# Reshaping a minibinder for kinetoplastid membrane protein 11C

The surface this binder covers on kinetoplastid membrane protein 11C, from *Leishmania infantum*, is built from helices. Phenylalanines, leucines and methionines form a greasy patch, with histidines and charged side chains among and around them.

Target sequence: MATTYEEFSAKLDRLDEEFNRKMQEQNAKFFADKPDESTLSPEMKEHYEKFERMIREHTEKFNKKMHEHSEHFKQKFAELLEQQKAAQYPSK

The binder has 67 residues and meets this patch with its second and third helices.

Starting binder: MSEIEKLAEKILKIVEKYPDSLDLKYIKMYVEFVLEKAKKENDKEALILQLKKLLEFAESEAKEINQ

Folding the sequences together gives this model.
């Protein structure tokens, strides 16, 4: 277990940052397989545009949820540190 | 089985139940990322805690889908 709140938070944030880069790479792969626009019908152009919007919106919602869970876990860690301090230095 | 593998298995079982959820597909990708890091990293404590966070996230998503 990390020794301080700051160390724990930094490790969690670093993992999230690394994963966000991987998620961006995955999203880029979705769009790299798109056929050349000059060969697409208007209906297919609209399909790819809706798909891109869907992926962007889902990524934003996912990142918000991940942030909320990360903050929840940091709060749980802060509470554990308070409990450990209380057990280590009981009141007289 | 290691605690990392046990946590990953729990998460992936949830993912399998809801194959149409994009959030759970992203969570699966994160689990795979953590498993890859676990092969190369000595600091498994942080990886275990991240998997516990991802399990909480996956369980929350499954709960919302079942509403």

All structures and binding effects here are model predictions, not experimental findings. Each mutant is made from the incumbent, the best design so far, and judged against it.

## Tyr26Trp/Lys37Asn/Leu47Tyr

This mutant shows far poorer predicted binding. On binder helix 2, Trp26 keeps the tyrosine's packing partners but loses its hydrogen bond to target Thr59. Asn37, short and neutral, gives up a salt bridge to target Glu18 and contact with Leu15, which position 47 still touches. The lost polar links may matter, but no swap can be blamed individually.

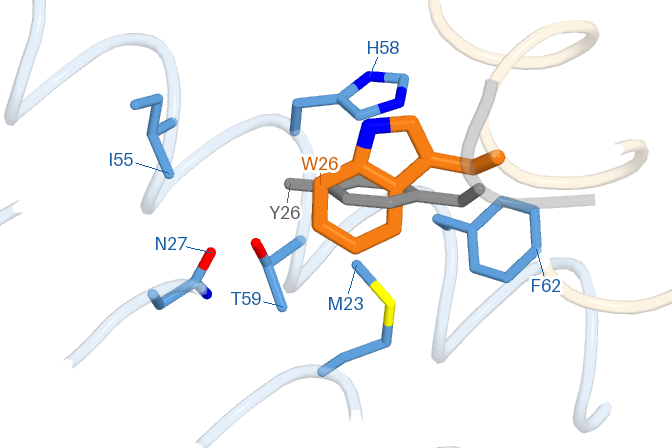
Tyr26Trp beside target Met23, His58, Thr59 and Phe62, with the old side chain gray, the new one orange and target residues blue. The close-ups each come from a single predicted structure, whose polar contacts are dashed; only those that persist from model to model count as bonds in the text.

## Ile27Tyr/Leu54Phe/Ser60Asn

This trio is flagged as probably far looser than the incumbent, and modelling finds no reliable bound arrangement. Binder Ile27 and Leu54 originally rest on target Phe62 and Met66 respectively, while Ser60 grazes target His69. Aromatic replacements may be too bulky, though there are no new contacts to confirm it.

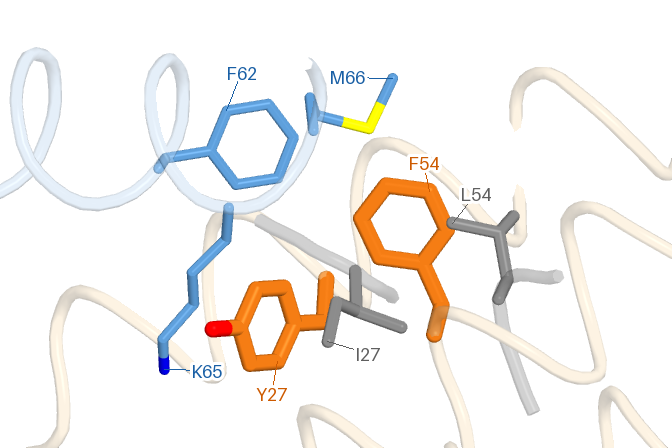
Leu54Phe and Ile27Tyr with target Phe62, Lys65 and Met66.

## Lys53Asn

In silico, affinity improves over the incumbent. On binder helix 3, Lys53 forms a salt bridge with target Asp16 and lies along Met66, His69, Ser70 and Phe73. Asparagine retains only the hydrogen bond to Ser70 and the contact with Phe73.

Fewer contacts do not readily explain a gain. Perhaps confining a long, charged chain among these residues costs more than its salt bridge repays. Asn53 is carried forward.

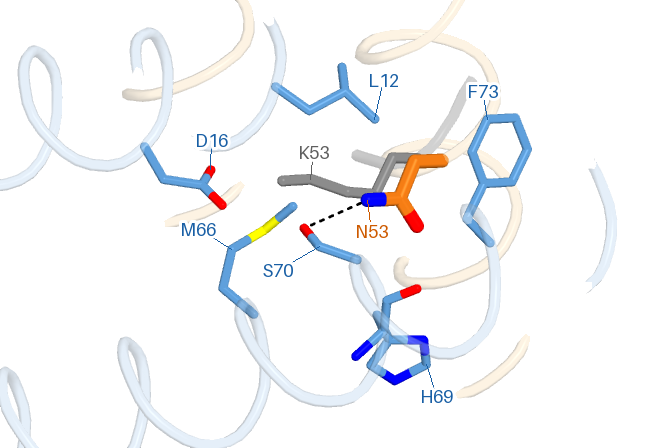
Lys53Asn among target Asp16, Met66, His69, Ser70 and Phe73.

## Ile27Phe/Tyr30Trp/Leu47Trp

The computed outcome is a large loss, with no trustworthy complex to inspect. In the incumbent, binder Tyr30 sits against target Phe19 and Met66 while hydrogen bonding to the Asp16 side chain and the backbone of Leu15 and Asp16. Tryptophan lacks the hydroxyl suited to that role. Enlarging binder positions 27 and 47 may also crowd target Phe62 and Leu15.

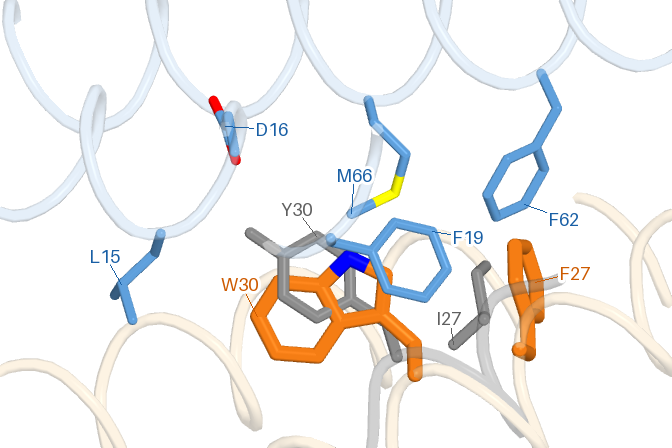
Tyr30Trp and Ile27Phe near target Leu15, Asp16, Phe19, Phe62 and Met66.

## Tyr26Lys/Gln50Tyr/Asn53Tyr

This mutant shows much poorer modelled binding, although each new side chain finds partners. Lys26 hydrogen bonds to target His58 and Thr59, Tyr50 keeps glutamine's bond to target Asp16, and Tyr53 reaches the backbone of target Met66. Meanwhile, the unedited binder Tyr30 loses its hydrogen bonds to target Leu15 and Asp16, which may outweigh the additions.

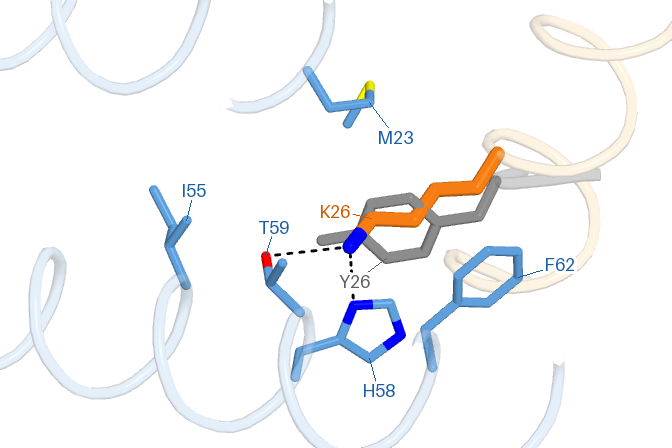
Tyr26Lys beside target Met23, His58, Thr59 and Phe62.

## Lys37Tyr/Asn53Met/Glu56Trp

The prediction flags this combination as probably far looser, and yields no dependable placement. The swaps remove the charges that pair binder Lys37 with target Glu18 and binder Glu56 with target Lys76, along with the amide that bonds to target Ser70. Trading these polar groups for bulk is a plausible cause.

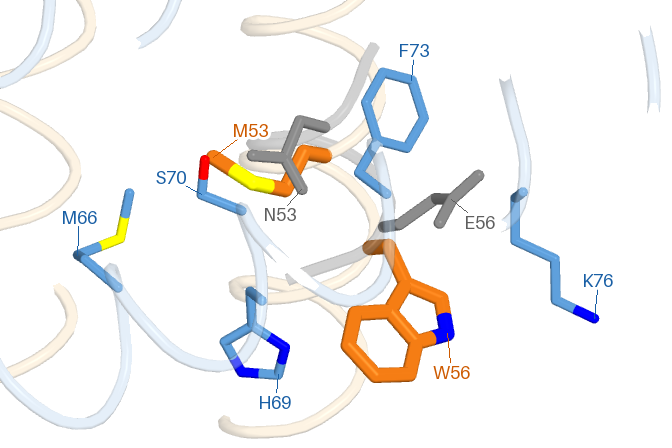
Asn53Met and Glu56Trp with target His69, Ser70, Phe73 and Lys76.

## Met29Asn

Computed affinity is on par with the incumbent. Either side chain at this helix 2 position touches target Phe19, suggesting that methionine's greasy length is dispensable here. The incumbent stays.

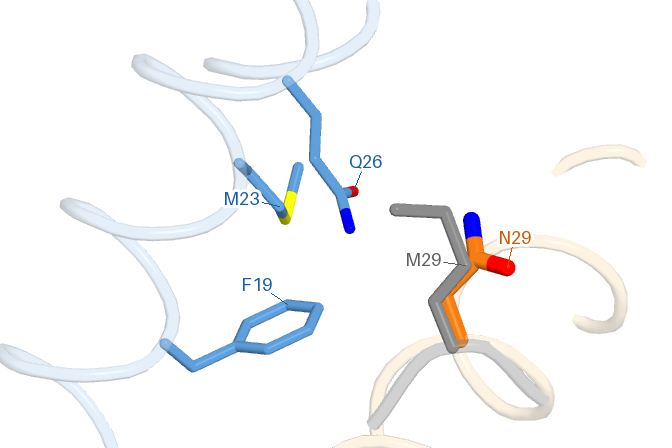
Met29Asn near target Phe19, Met23 and Gln26.

## Tyr26Leu

The predicted outcome is essentially no change. Leucine covers target Met23, His58 and Phe62 as tyrosine does, without the hydrogen bond to Thr59. That bond looks optional, although a new one from binder Asp23 to target His58 may compensate. The binder keeps Tyr26.

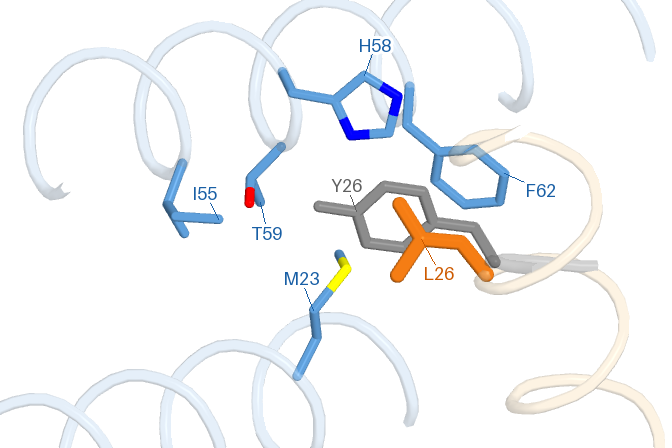
Tyr26Leu beside target Met23, His58, Thr59 and Phe62.

## Met29Asn/Gln50Lys/Phe57Trp

This mutant shows slightly better predicted binding. On helix 3, Lys50 preserves glutamine's packing against target Leu12 and Leu15, turns the hydrogen bond with Asp16 into a salt bridge, and bonds to Ser70. Binder Asn53 switches from that serine to the backbone of target His69.

Trp57 covers target Phe62, Lys65, Met66 and His69 as phenylalanine does, and its ring NH allows a hydrogen bond to His69. Asn29 still touches target Phe19. Since that swap is neutral alone, the gain probably involves one or both of the others. All three are carried forward.

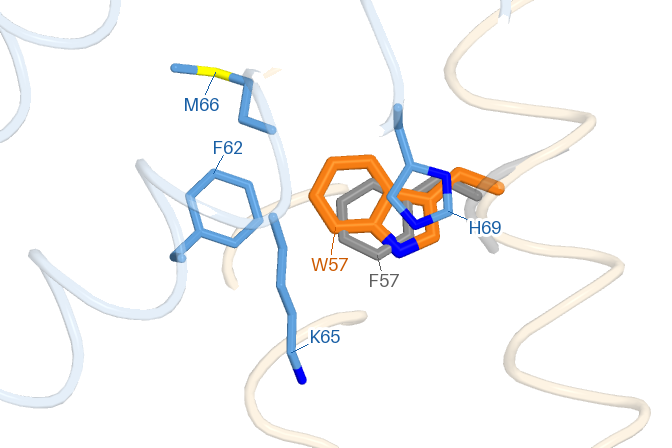
Phe57Trp against target Phe62, Lys65, Met66 and His69.

## Tyr26Lys/Tyr30Arg/Lys50Tyr

These swaps are flagged as probably much looser in the model. Arg30 takes over the salt bridge to target Asp16 that position 50 surrenders, but lacks tyrosine's bonds to the target backbone. Lys26 loses contact with target Met23, and binder Trp57 loses its bond to target His69. Pairing with Asp16 is apparently insufficient when the surrounding network changes.

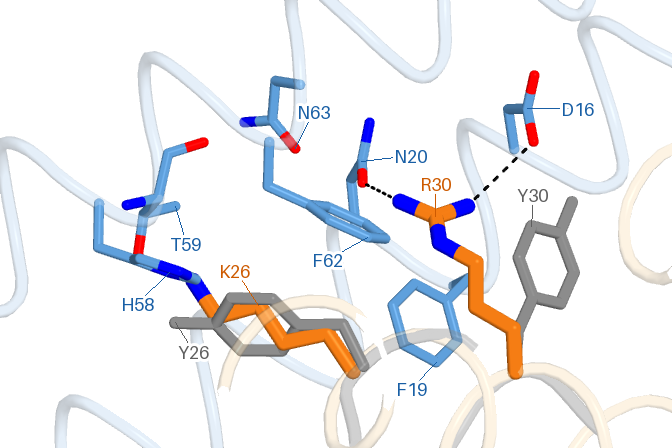
Tyr30Arg and Tyr26Lys with target Asp16, Phe19, Asn20, His58, Thr59 and Phe62.

## Glu45Thr

In silico, affinity is about level with the incumbent. Neither residue, near the start of binder helix 3, holds a lasting contact with the target, which fits the result. The swap is not adopted.

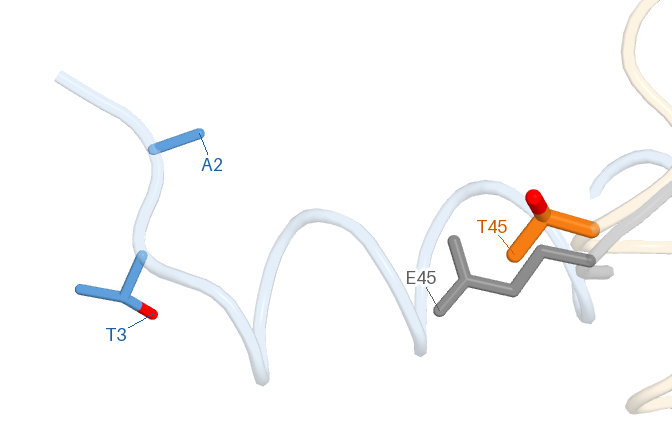
Glu45Thr near target Ala2 and Thr3.

## Lys52Met

The modelled outcome is no real change. Methionine leans on target Phe73 just as lysine does, suggesting that this helix 3 position uses the nonpolar part of the chain and has little need for charge. The incumbent stands.

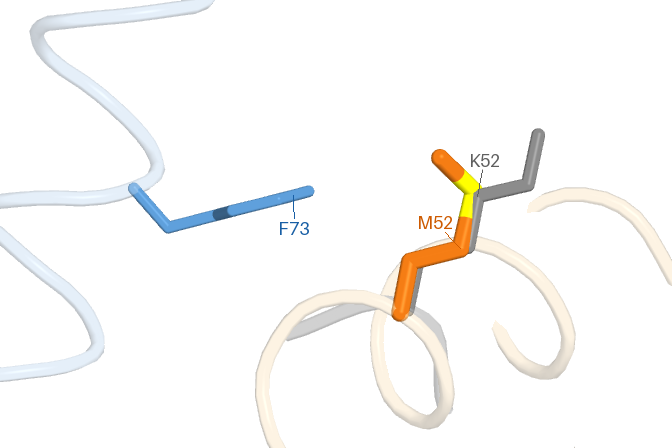
Lys52Met beside target Phe73.

## Leu22Met/Asn53Lys/Trp57Phe

This mutant shows far poorer computed binding. Restoring the starting residues at binder positions 53 and 57 removes their hydrogen bonds to target His69, and Lys53 does not recover its salt bridge to target Asp16. Met22 adds contact with target Met54, but binder Tyr30 loses its backbone bonds. Placing Lys53 a turn from binder Lys50 may cause repulsion that unsettles the fit.

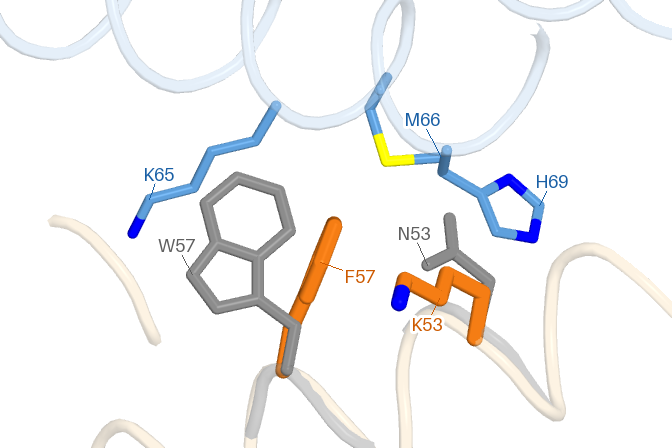
Trp57Phe and Asn53Lys near target Lys65, Met66 and His69, with the old binder overlaid on the new pose.

## Trp57Glu

This single swap is predicted to be far looser than the incumbent. Glutamate hydrogen bonds to target His69 and forms a salt bridge with Lys65, but abandons Phe62 and Met66. Binder Asp23 loses its own bridge to that lysine, and binder Ile27 comes off target Phe62. Polar links seem a poor substitute for a broad ring over this greasy patch.

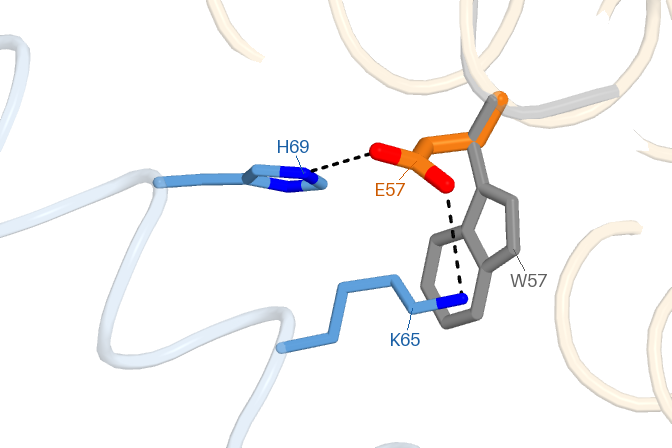
Trp57Glu near target Lys65 and His69, with the old binder overlaid on the new pose.

## Glu16Lys/Glu45Thr/Lys52Met

In silico, affinity improves slightly. Thr45 now rests against target Phe8, and Met52 keeps the contact with target Phe73. Binder position 16, on helix 1, has no stable target contact before or after. The swaps at 45 and 52 are each neutral alone and Glu16Lys is not tested separately, so the source of the gain is unclear. All three are kept.

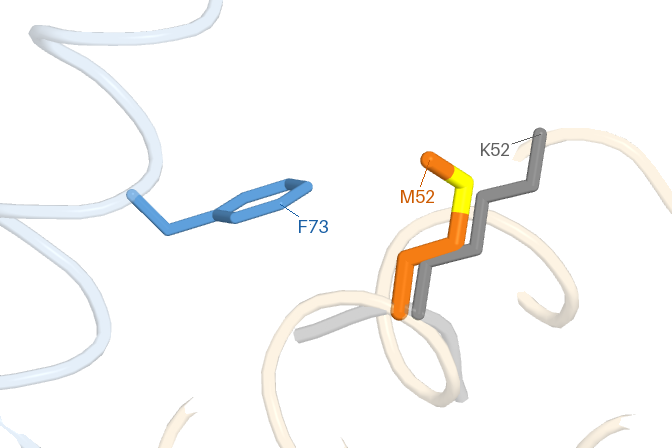
Lys52Met next to target Phe73.

## Leu22Met/Thr45Ile/Asn53Lys

The predicted outcome is a large loss. Met22 touches target His58 as leucine does, but Ile45 drops the contact with target Phe8, and Lys53 loses the backbone bond to target His69. Binder Ile27 and Asn29 also lose their packing. Lysine at 53 is again a suspect, even with Trp57 present, though both mutants that restore it also carry Leu22Met.

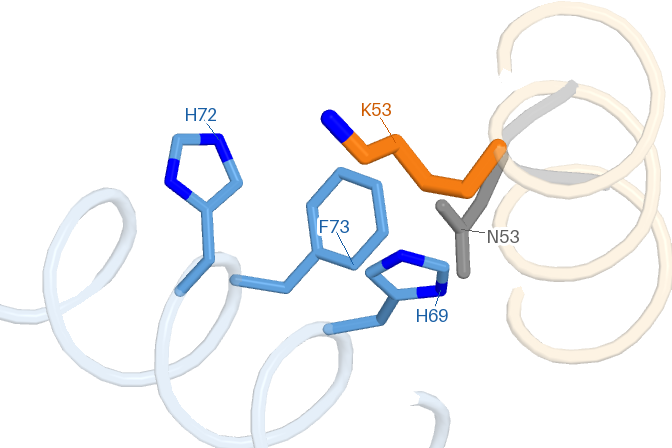
Asn53Lys near target His69, His72 and Phe73, with the old binder overlaid on the new pose.

## The final design

The best design carries Glu16Lys/Met29Asn/Glu45Thr/Gln50Lys/Lys52Met/Lys53Asn/Phe57Trp. Its interface is confidently modelled, and its predicted binding is far better than the starting binder's.

Final binder: MSEIEKLAEKILKIVKKYPDSLDLKYIKNYVEFVLEKAKKENDKTALILKLMNLLEWAESEAKEINQ

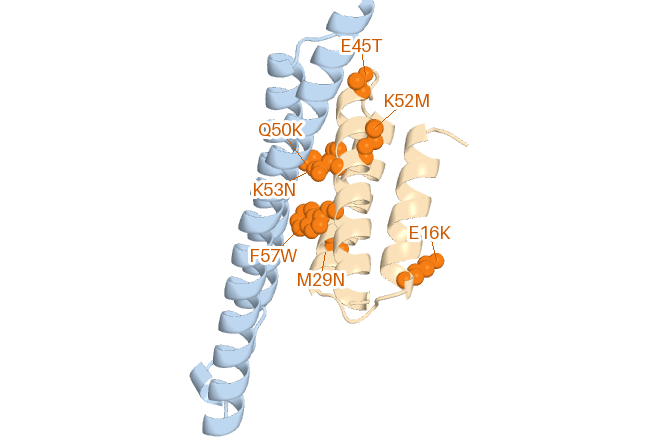
The final complex, with the target pale blue, the binder pale orange and side chains that differ from the start as orange spheres.

## What this target wants

On binder helix 3, the predictions favor a large aromatic at 57 to cover target Phe62 and Met66, with tryptophan also bonding to His69. At 53 they favor compact, neutral asparagine, the only swap to improve predicted binding by itself. Lysine at 50 suits target Asp16, although its benefit is not isolated.

On helix 2, they favor keeping Tyr30, whose ring packs on target Phe19 and Met66 while it hydrogen bonds around Asp16. Every incumbent also retains Ile27 and the charged binder residues Asp23, Lys37 and Glu56, which face target Lys65, Glu18 and Lys76. There is more freedom at binder position 26, which accepts leucine, and at 29, 45 and 52.

The predictions argue against glutamate at 57, lysine at 53 and adding several bulky side chains at once. They also caution against judging a swap by its own new bonds, since these can come at the expense of contacts elsewhere in the interface.